Designing a minibinder for an Akkermansia ParB N-terminal domain-containing protein

Our target is a ParB N-terminal domain-containing protein from Akkermansia, or possibly one domain of it. The site spans strands and neighboring loops and helices, where hydrophobic side chains lie among charged ones, many of them positive.

Here is the target: MNKYAKAKLGEVPRSEMPQVGTCDAEESDDIPTGKLEFVSPDKLKKTQEKINKTKARGIANDWANAGKEPVLISRDNWILDGHHRVEAAKTLGKLVRVVRVDLPGRKALTKLQELEEEMDS

And here is our starting binder, 70 residues long: LNVEFNLRLLTDLYTLSKRPDVPPHVKAEIESTMDRLEDILARYMRENGLMPPAAGAEAAGAAYAEAANQ

Predicted starting complex, target first:
Amino acid sequence: MNKYAKAKLGEVPRSEMPQVGTCDAEESDDIPTGKLEFVSPDKLKKTQEKINKTKARGIANDWANAGKEPVLISRDNWILDGHHRVEAAKTLGKLVRVVRVDLPGRKALTKLQELEEEMDS
Amino acid sequence: LNVEFNLRLLTDLYTLSKRPDVPPHVKAEIESTMDRLEDILARYMRENGLMPPAAGAEAAGAAYAEAANQ
């Protein structure tokens, strides 16, 4: 039984979000990542319950250096990593750079949680 | 302006910039071109109802618009 799978998408506590970025996902043979895409931030759905608005504002104020690392999303547009970059993009009215994991949101999140455990072990 | 074509072009430019045989100065020029196209495309999409306006537009937008002097 995967304890990480019980919170609803959009209500996942920050402590349960995997600390796996786009680079880590792309380097793993187990995570089906696609080519870089550019999407409107309003199309993306947050998985995390709360967003740190101060951190998001910091990214917006330094977009050239902090905002352009690709956000990791699921097949159906759930944010897997990069919530603050998406919030910054909304503030600025900019496109978001994304890498899409070809798995539905719940399965993608579970897969990344498993990868994080492997990385931490 | 064809949004889908330009989004695909951005993907192609990114892929080109990541080729190992691209010299660093050419990579930088490709990245600069991508940055400009991203901004042009986002502006077009906002102006045509394909993206929402900037969420901080009331305060930050006024300052940004004055700096751009457009």

The binder's first helix lies along target Lys35, Leu36 and Phe38. Its second helix meets target Phe38 and Leu95 and forms salt bridges with Lys68, Lys94 and Arg97. A loop then runs past target Lys90, Thr91 and Leu92 into the binder's third helix.

Every structure and outcome here is computed, so take each as a plausible guess that no measurement has checked. A script chooses the edits and applies them to the best design so far, which we call the reference.

1. We begin with tyrosine in place of Asp35, in the binder's second helix, an edit predicted to destabilize the complex. The aspartate pairs with target Lys68 and Arg97, whereas tyrosine only rests against Lys68. A neutral ring seems a poor substitute for a negative charge here, and we keep the starting design.

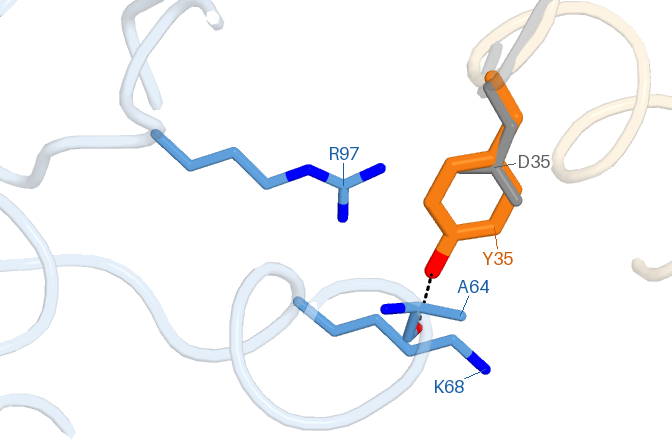
Tyrosine in place of binder Asp35 near target Lys68 and Arg97, with the old side chain gray, the new one orange and target residues blue. In every panel, a dashed line is a polar contact in that particular model; the text counts only contacts that most of the models share.

2. Next come tyrosine in place of Asp35, lysine in place of Glu38, histidine in place of Ala55 and leucine in place of Gly56, and the design is far inferior by the score. It cannot be placed reliably on the target. The original acids both pair with target Arg97, and the loop residues make backbone hydrogen bonds to target Lys90 and Thr91. Lysine may repel Arg97, but we cannot single out one edit.

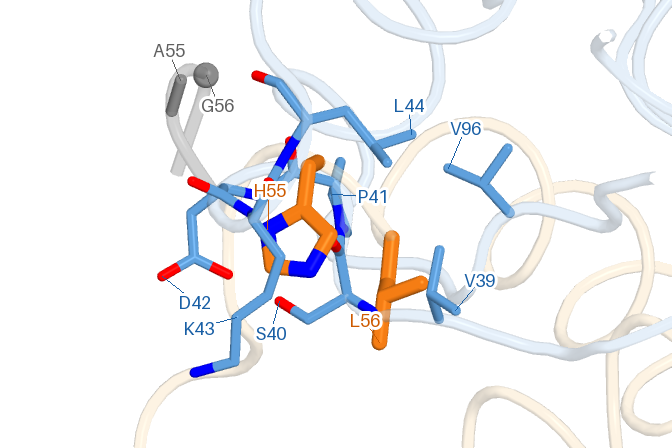
Histidine in place of binder Ala55 and leucine in place of Gly56, overlaid on the reference pose, with target Ser40, Pro41 and Asp42.

3. Proline in place of Ala54, in the binder's loop, leaves predicted binding about the same. It keeps alanine's contact with target Leu92 and also reaches Gly93. The added contact brings no evident benefit, so the reference stands.

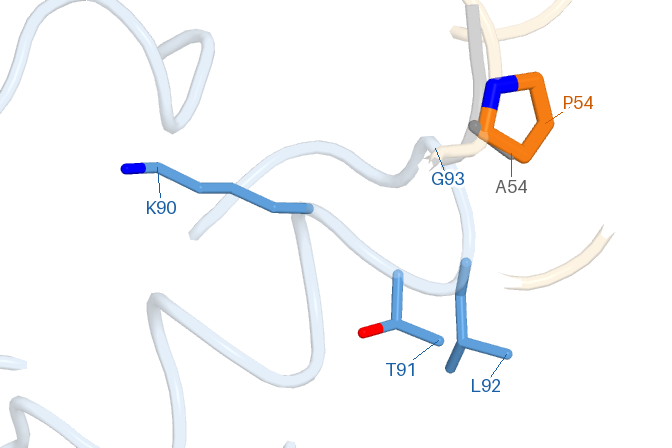
Proline in place of binder Ala54, beside target Leu92 and Gly93.

4. With glutamate in place of Thr15, in the first helix, we get a better predicted binder. Threonine has no lasting contact with the target, while glutamate lies against target Lys35. Longer reach and opposite charge may both help, although no salt bridge appears. This becomes the reference.

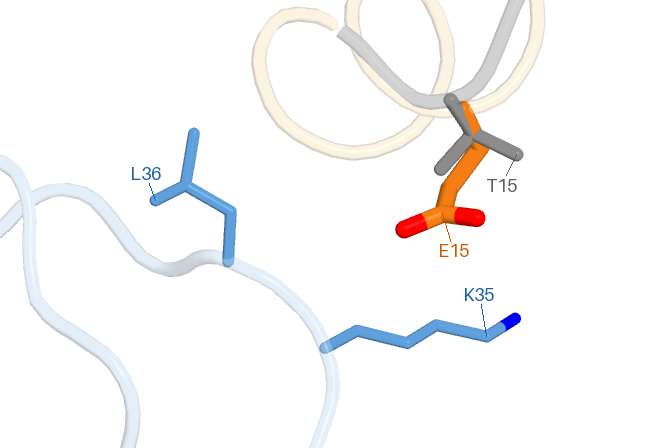
Glutamate in place of binder Thr15, beside target Lys35 and Leu36.

5. Now take proline in place of both Ala54 and Ala57, glycine in place of Ala59 and glutamate in place of Ala60: the design is about level by the score. Binder Pro54 again adds contact with target Gly93. The other positions, in the third helix, stay clear of the target, except that Pro57 now grazes target Thr91. None of these edits is kept.

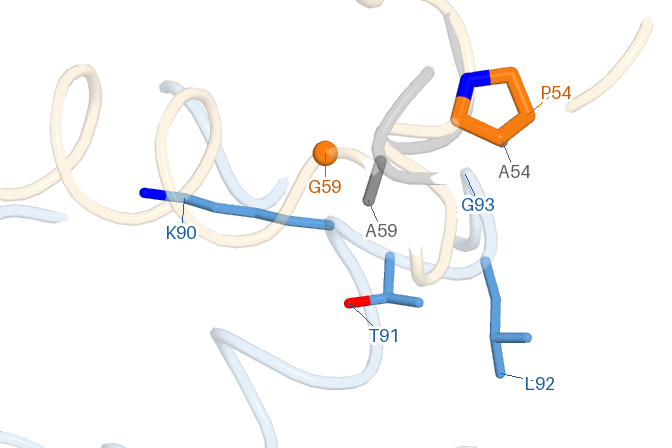
Proline in place of binder Ala54 and glycine in place of Ala59, with target Thr91, Leu92 and Gly93.

6. Proline in place of Glu15, glutamate in place of Asp35, isoleucine in place of Glu38 and methionine in place of Leu41 are together predicted to destabilize the complex greatly. Binder position 15 lets go of target Lys35, and position 35 keeps its bridge to target Arg97 but loses Lys68. Isoleucine touches target Phe38 and Leu95 but gives up the Arg97 bridge, while position 41 only brushes Leu95 either way. Lost charge pairs and a proline straining the first helix could both contribute.

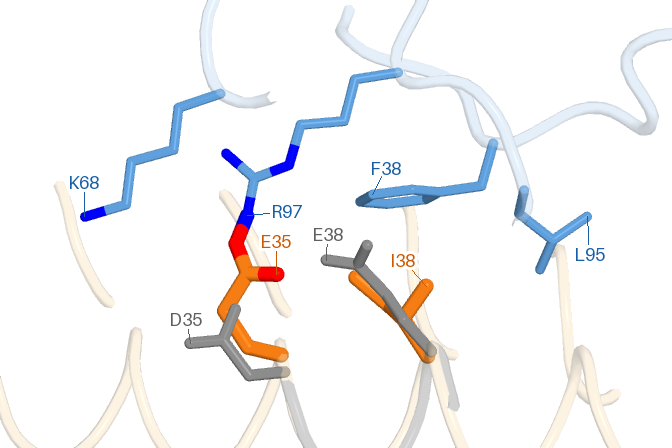
Isoleucine in place of binder Glu38 and glutamate in place of Asp35, with target Phe38, Lys68, Leu95 and Arg97.

7. Tyrosine in place of Leu10, in the first helix, makes a much poorer predicted binder. Leucine sits against target Phe38, and with tyrosine no dependable bound arrangement emerges. Presumably the larger ring and its polar hydroxyl do not fit this hydrophobic contact.

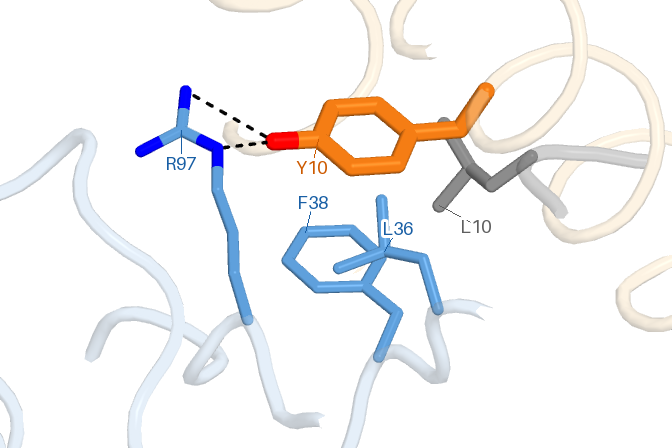
Tyrosine in place of binder Leu10, near target Leu36, Phe38 and Arg97.

8. Back in the loop, valine in place of Met51 is far inferior by the score. Methionine reaches across target Ser40, Lys94 and Leu95, whereas short, branched valine only skims Ser40 and Asp42. Binder Met45, Arg46 and Ala54 lose packing too, which suggests that the long side chain helps seat this whole region.

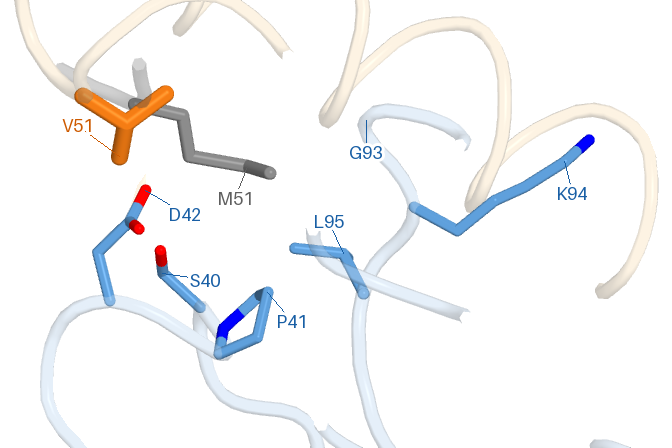
Valine in place of binder Met51, with target Ser40, Asp42, Lys94 and Leu95.

9. Serine in place of Arg46, in the second helix, is predicted to destabilize the complex. Arginine lies against target Gly93 and hydrogen bonds to its backbone, and serine is apparently too short to do either. The loop also loosens: binder Met51 loses target Ser40 and Leu95, and binder Ala55 loses its bond to target Lys90.

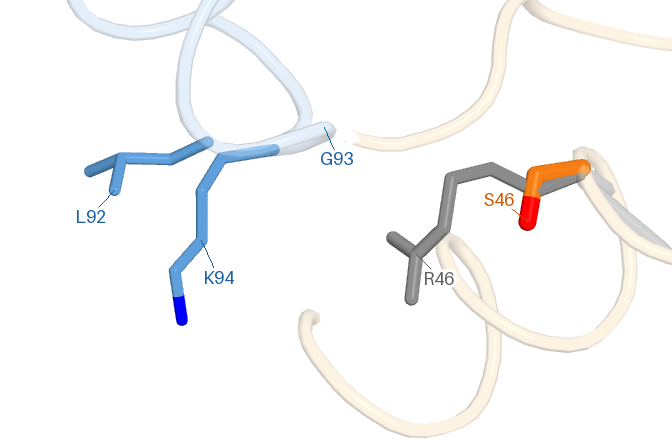
Serine in place of binder Arg46, near target Leu92, Gly93 and Lys94.

10. Next come proline in place of Ala54, glutamate in place of both Ala55 and Ala62, and serine in place of Gly56, and the design is superior by the score. The loop retains its contact with target Leu92 and its backbone bonds to Lys90 and Thr91. Binder Glu55 adds packing against Lys90, despite approaching the like charge of target Glu87. In the third helix, Ala60 now meets target Leu92, while position 62 stays off the interface. The loop may be better seated, but no single edit can claim the credit. All four enter the reference.

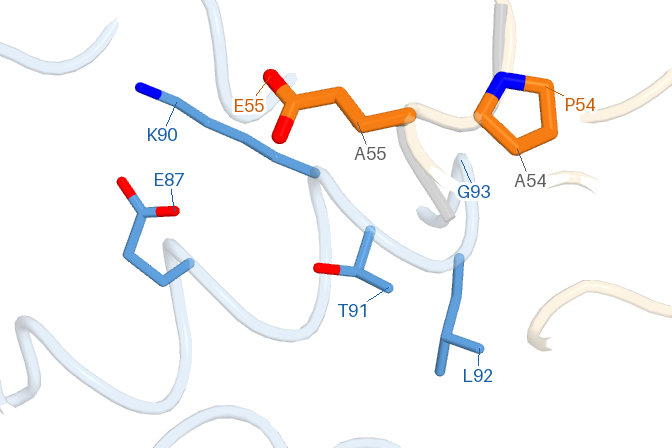
Glutamate in place of binder Ala55 and proline in place of Ala54, with target Glu87, Lys90, Thr91 and Leu92.

11. With arginine in place of Glu29, aspartate in place of Glu31 and glycine in place of both Pro54 and Glu55, we get a poorer predicted binder. The two second-helix positions have no stable target contact before or after. The loop loses its close packing against target Leu92 and Lys90, along with some backbone bonds. Adjacent glycines may leave it too flexible, though the edits are not tested separately.

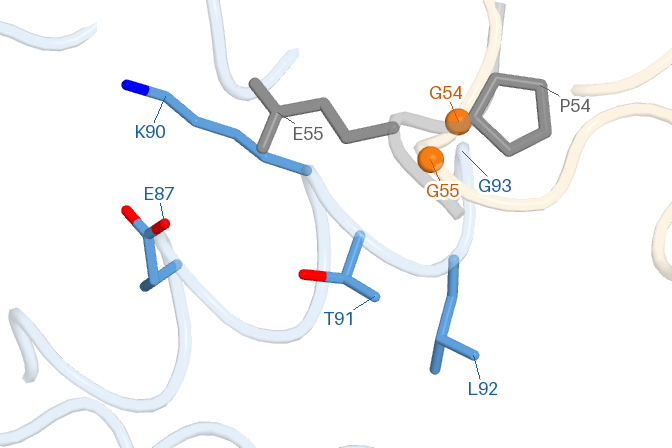
Glycine in place of binder Glu55 and Pro54, with target Lys90, Thr91 and Leu92.

12. Glutamate in place of Asp35, on its own, makes little difference to predicted stability. The longer acid keeps the salt bridge to target Lys68 and loses the one to Arg97. Set beside the tyrosine result, this suggests that charge matters more here than exact length. The reference keeps aspartate.

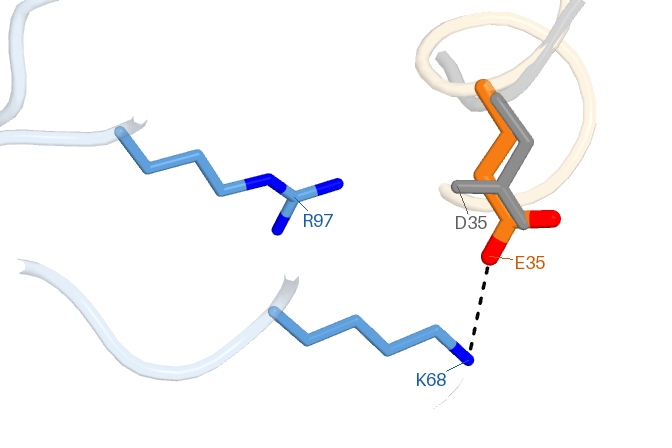
Glutamate in place of binder Asp35, near target Lys68 and Arg97.

13. Glutamine in place of Pro54 is inferior by the score. It still touches target Leu92 and even adds a hydrogen bond to that backbone, but neighboring binder Glu55 loses its bond and packing with target Lys90. Proline made little difference in the earlier loop, so its stiffness may matter specifically in this edited one.

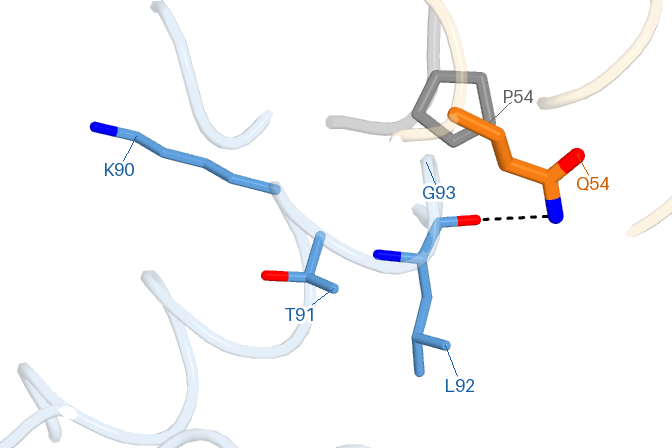
Glutamine in place of binder Pro54, with target Lys90, Thr91 and Leu92.

14. In the second helix, asparagine in place of Glu38 is predicted to destabilize the complex. Glutamate lies against target Phe38 and pairs with Arg97, while asparagine turns to target Leu95 and bonds to its backbone. Binder Asp35 also loses its salt bridges. Binder Glu31 picks up Arg97, but that apparently cannot replace the original charge network.

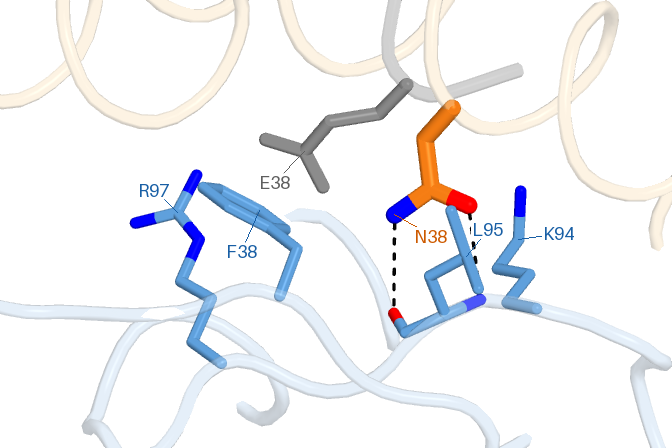
Asparagine in place of binder Glu38, with target Phe38, Leu95 and Arg97.

15. Now take tyrosine in place of both Leu10 and Arg46, leucine in place of Glu38 and arginine in place of Pro54: this is a much poorer predicted binder. The old residues engage target Phe38, Gly93, Arg97 and Leu92, but the new placement is too uncertain to read. Binder Tyr10 alone already causes a large setback, so we learn little about the other edits.

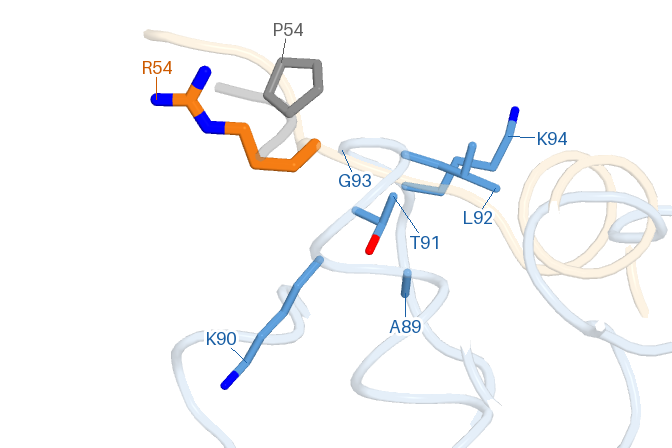
Arginine in place of binder Pro54, overlaid on the reference pose, with target residues Ala89 through Lys94.

16. Valine in place of Tyr14, in the first helix, comes out inferior by the score. Both touch target Leu36, and valine adds target Phe38, while binder Met34 loses its contact with that ring. Other contacts form at target Leu95, so the contacts do not clearly explain the decline.

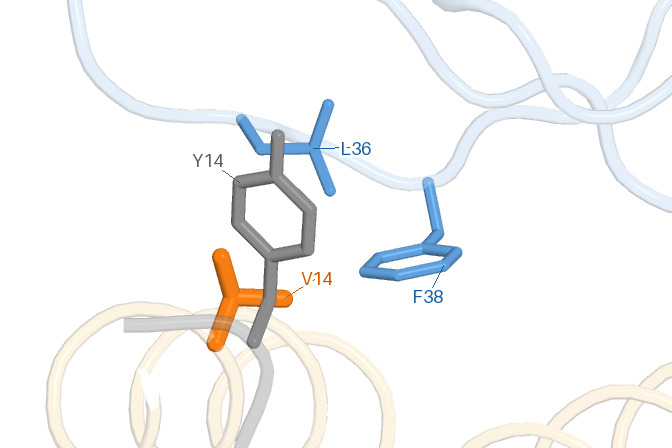
Valine in place of binder Tyr14, beside target Leu36 and Phe38.

17. In the same helix, lysine in place of Leu7 is predicted to stabilize the complex. Leucine rests against target Phe38, whereas lysine hydrogen bonds to its backbone. The target strand seems to offer a free backbone group that a long polar side chain can reach. We carry Lys7 into the reference.

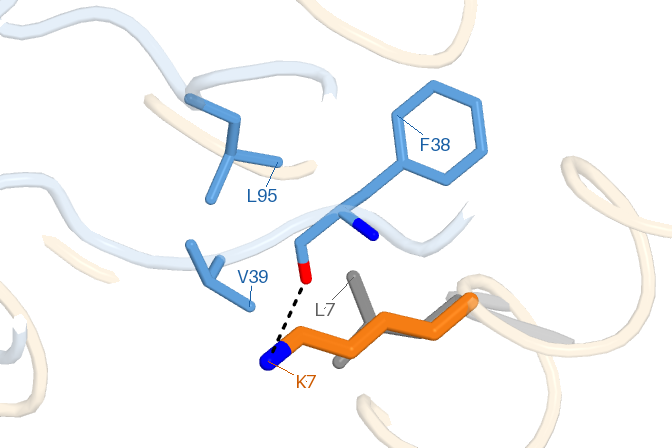
Lysine in place of binder Leu7, with target Phe38, Val39 and Leu95.

18. With methionine in place of Ala42, in the second helix, the design is far inferior by the score. In the reference, alanine sits against target Leu95, and with methionine the binder finds no convincing position. There is probably too little room for a long side chain.

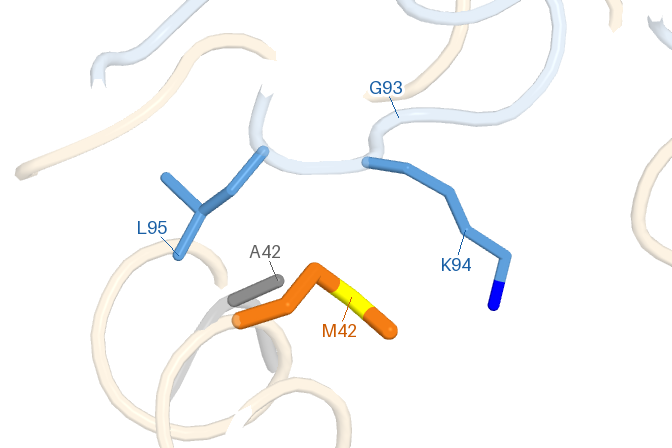
Methionine in place of binder Ala42, near target Gly93, Lys94 and Leu95.

19. Glutamine in place of Lys7, aspartate in place of Glu15, asparagine in place of Arg36 and glycine in place of Glu55 give a poorer predicted binder. Glutamine preserves the bond to target Phe38, aspartate turns a now faint contact with target Lys35 into a salt bridge, and binder position 36 stays off the interface. However, glycine gives up packing against target Lys90, binder Ser56 loses its bond to target Thr91, and binder Ala42 leaves target Leu95. These losses may outweigh the new bridge, though we cannot assign them to one edit.

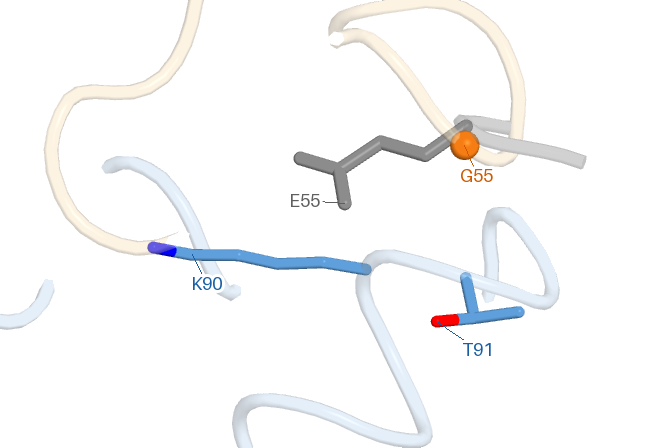
Glycine in place of binder Glu55, beside target Lys90 and Thr91.

The best overall is therefore design 17, a far better predicted binder than the start. It carries Lys7, Glu15, Pro54, Glu55, Ser56 and Glu62, and its interface is modelled with confidence.

Here is its sequence: LNVEFNKRLLTDLYELSKRPDVPPHVKAEIESTMDRLEDILARYMRENGLMPPPESAEAAGEAYAEAANQ

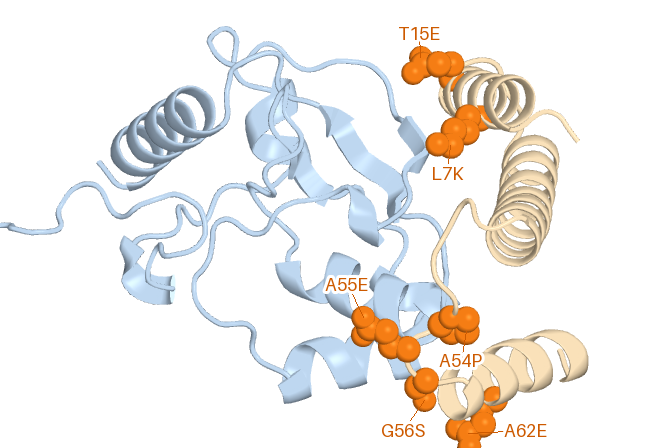
The whole final complex, with the target pale blue, the binder pale orange and side chains that differ from the start as orange spheres.

So what does this target want? The predictions favor a closely fitted hydrophobic center: binder Leu10 and Met34 against target Phe38, binder Tyr14 against target Leu36, and binder Leu41, Ala42, Met45 and Met51 around target Leu95. Size appears to matter, with a small side chain preferred at binder position 42 and a long one at 51.

Around that center, they favor acids at binder positions 35 and 38, facing target Lys68 and Arg97, and glutamate at 15, near target Lys35. Long hydrogen bond donors at binder positions 7 and 46 reach the target's backbone. In the loop, the preferred combination is Pro54, Glu55 and Ser56, lying along target Lys90 to Leu92.

The predictions argue against adding bulk at binder positions 10 and 42, shortening 14, 46 or 51, removing the charge at 35 or 38 and, less certainly, putting glycine at 54 and 55. A new contact is worth judging by what its neighbors lose as well.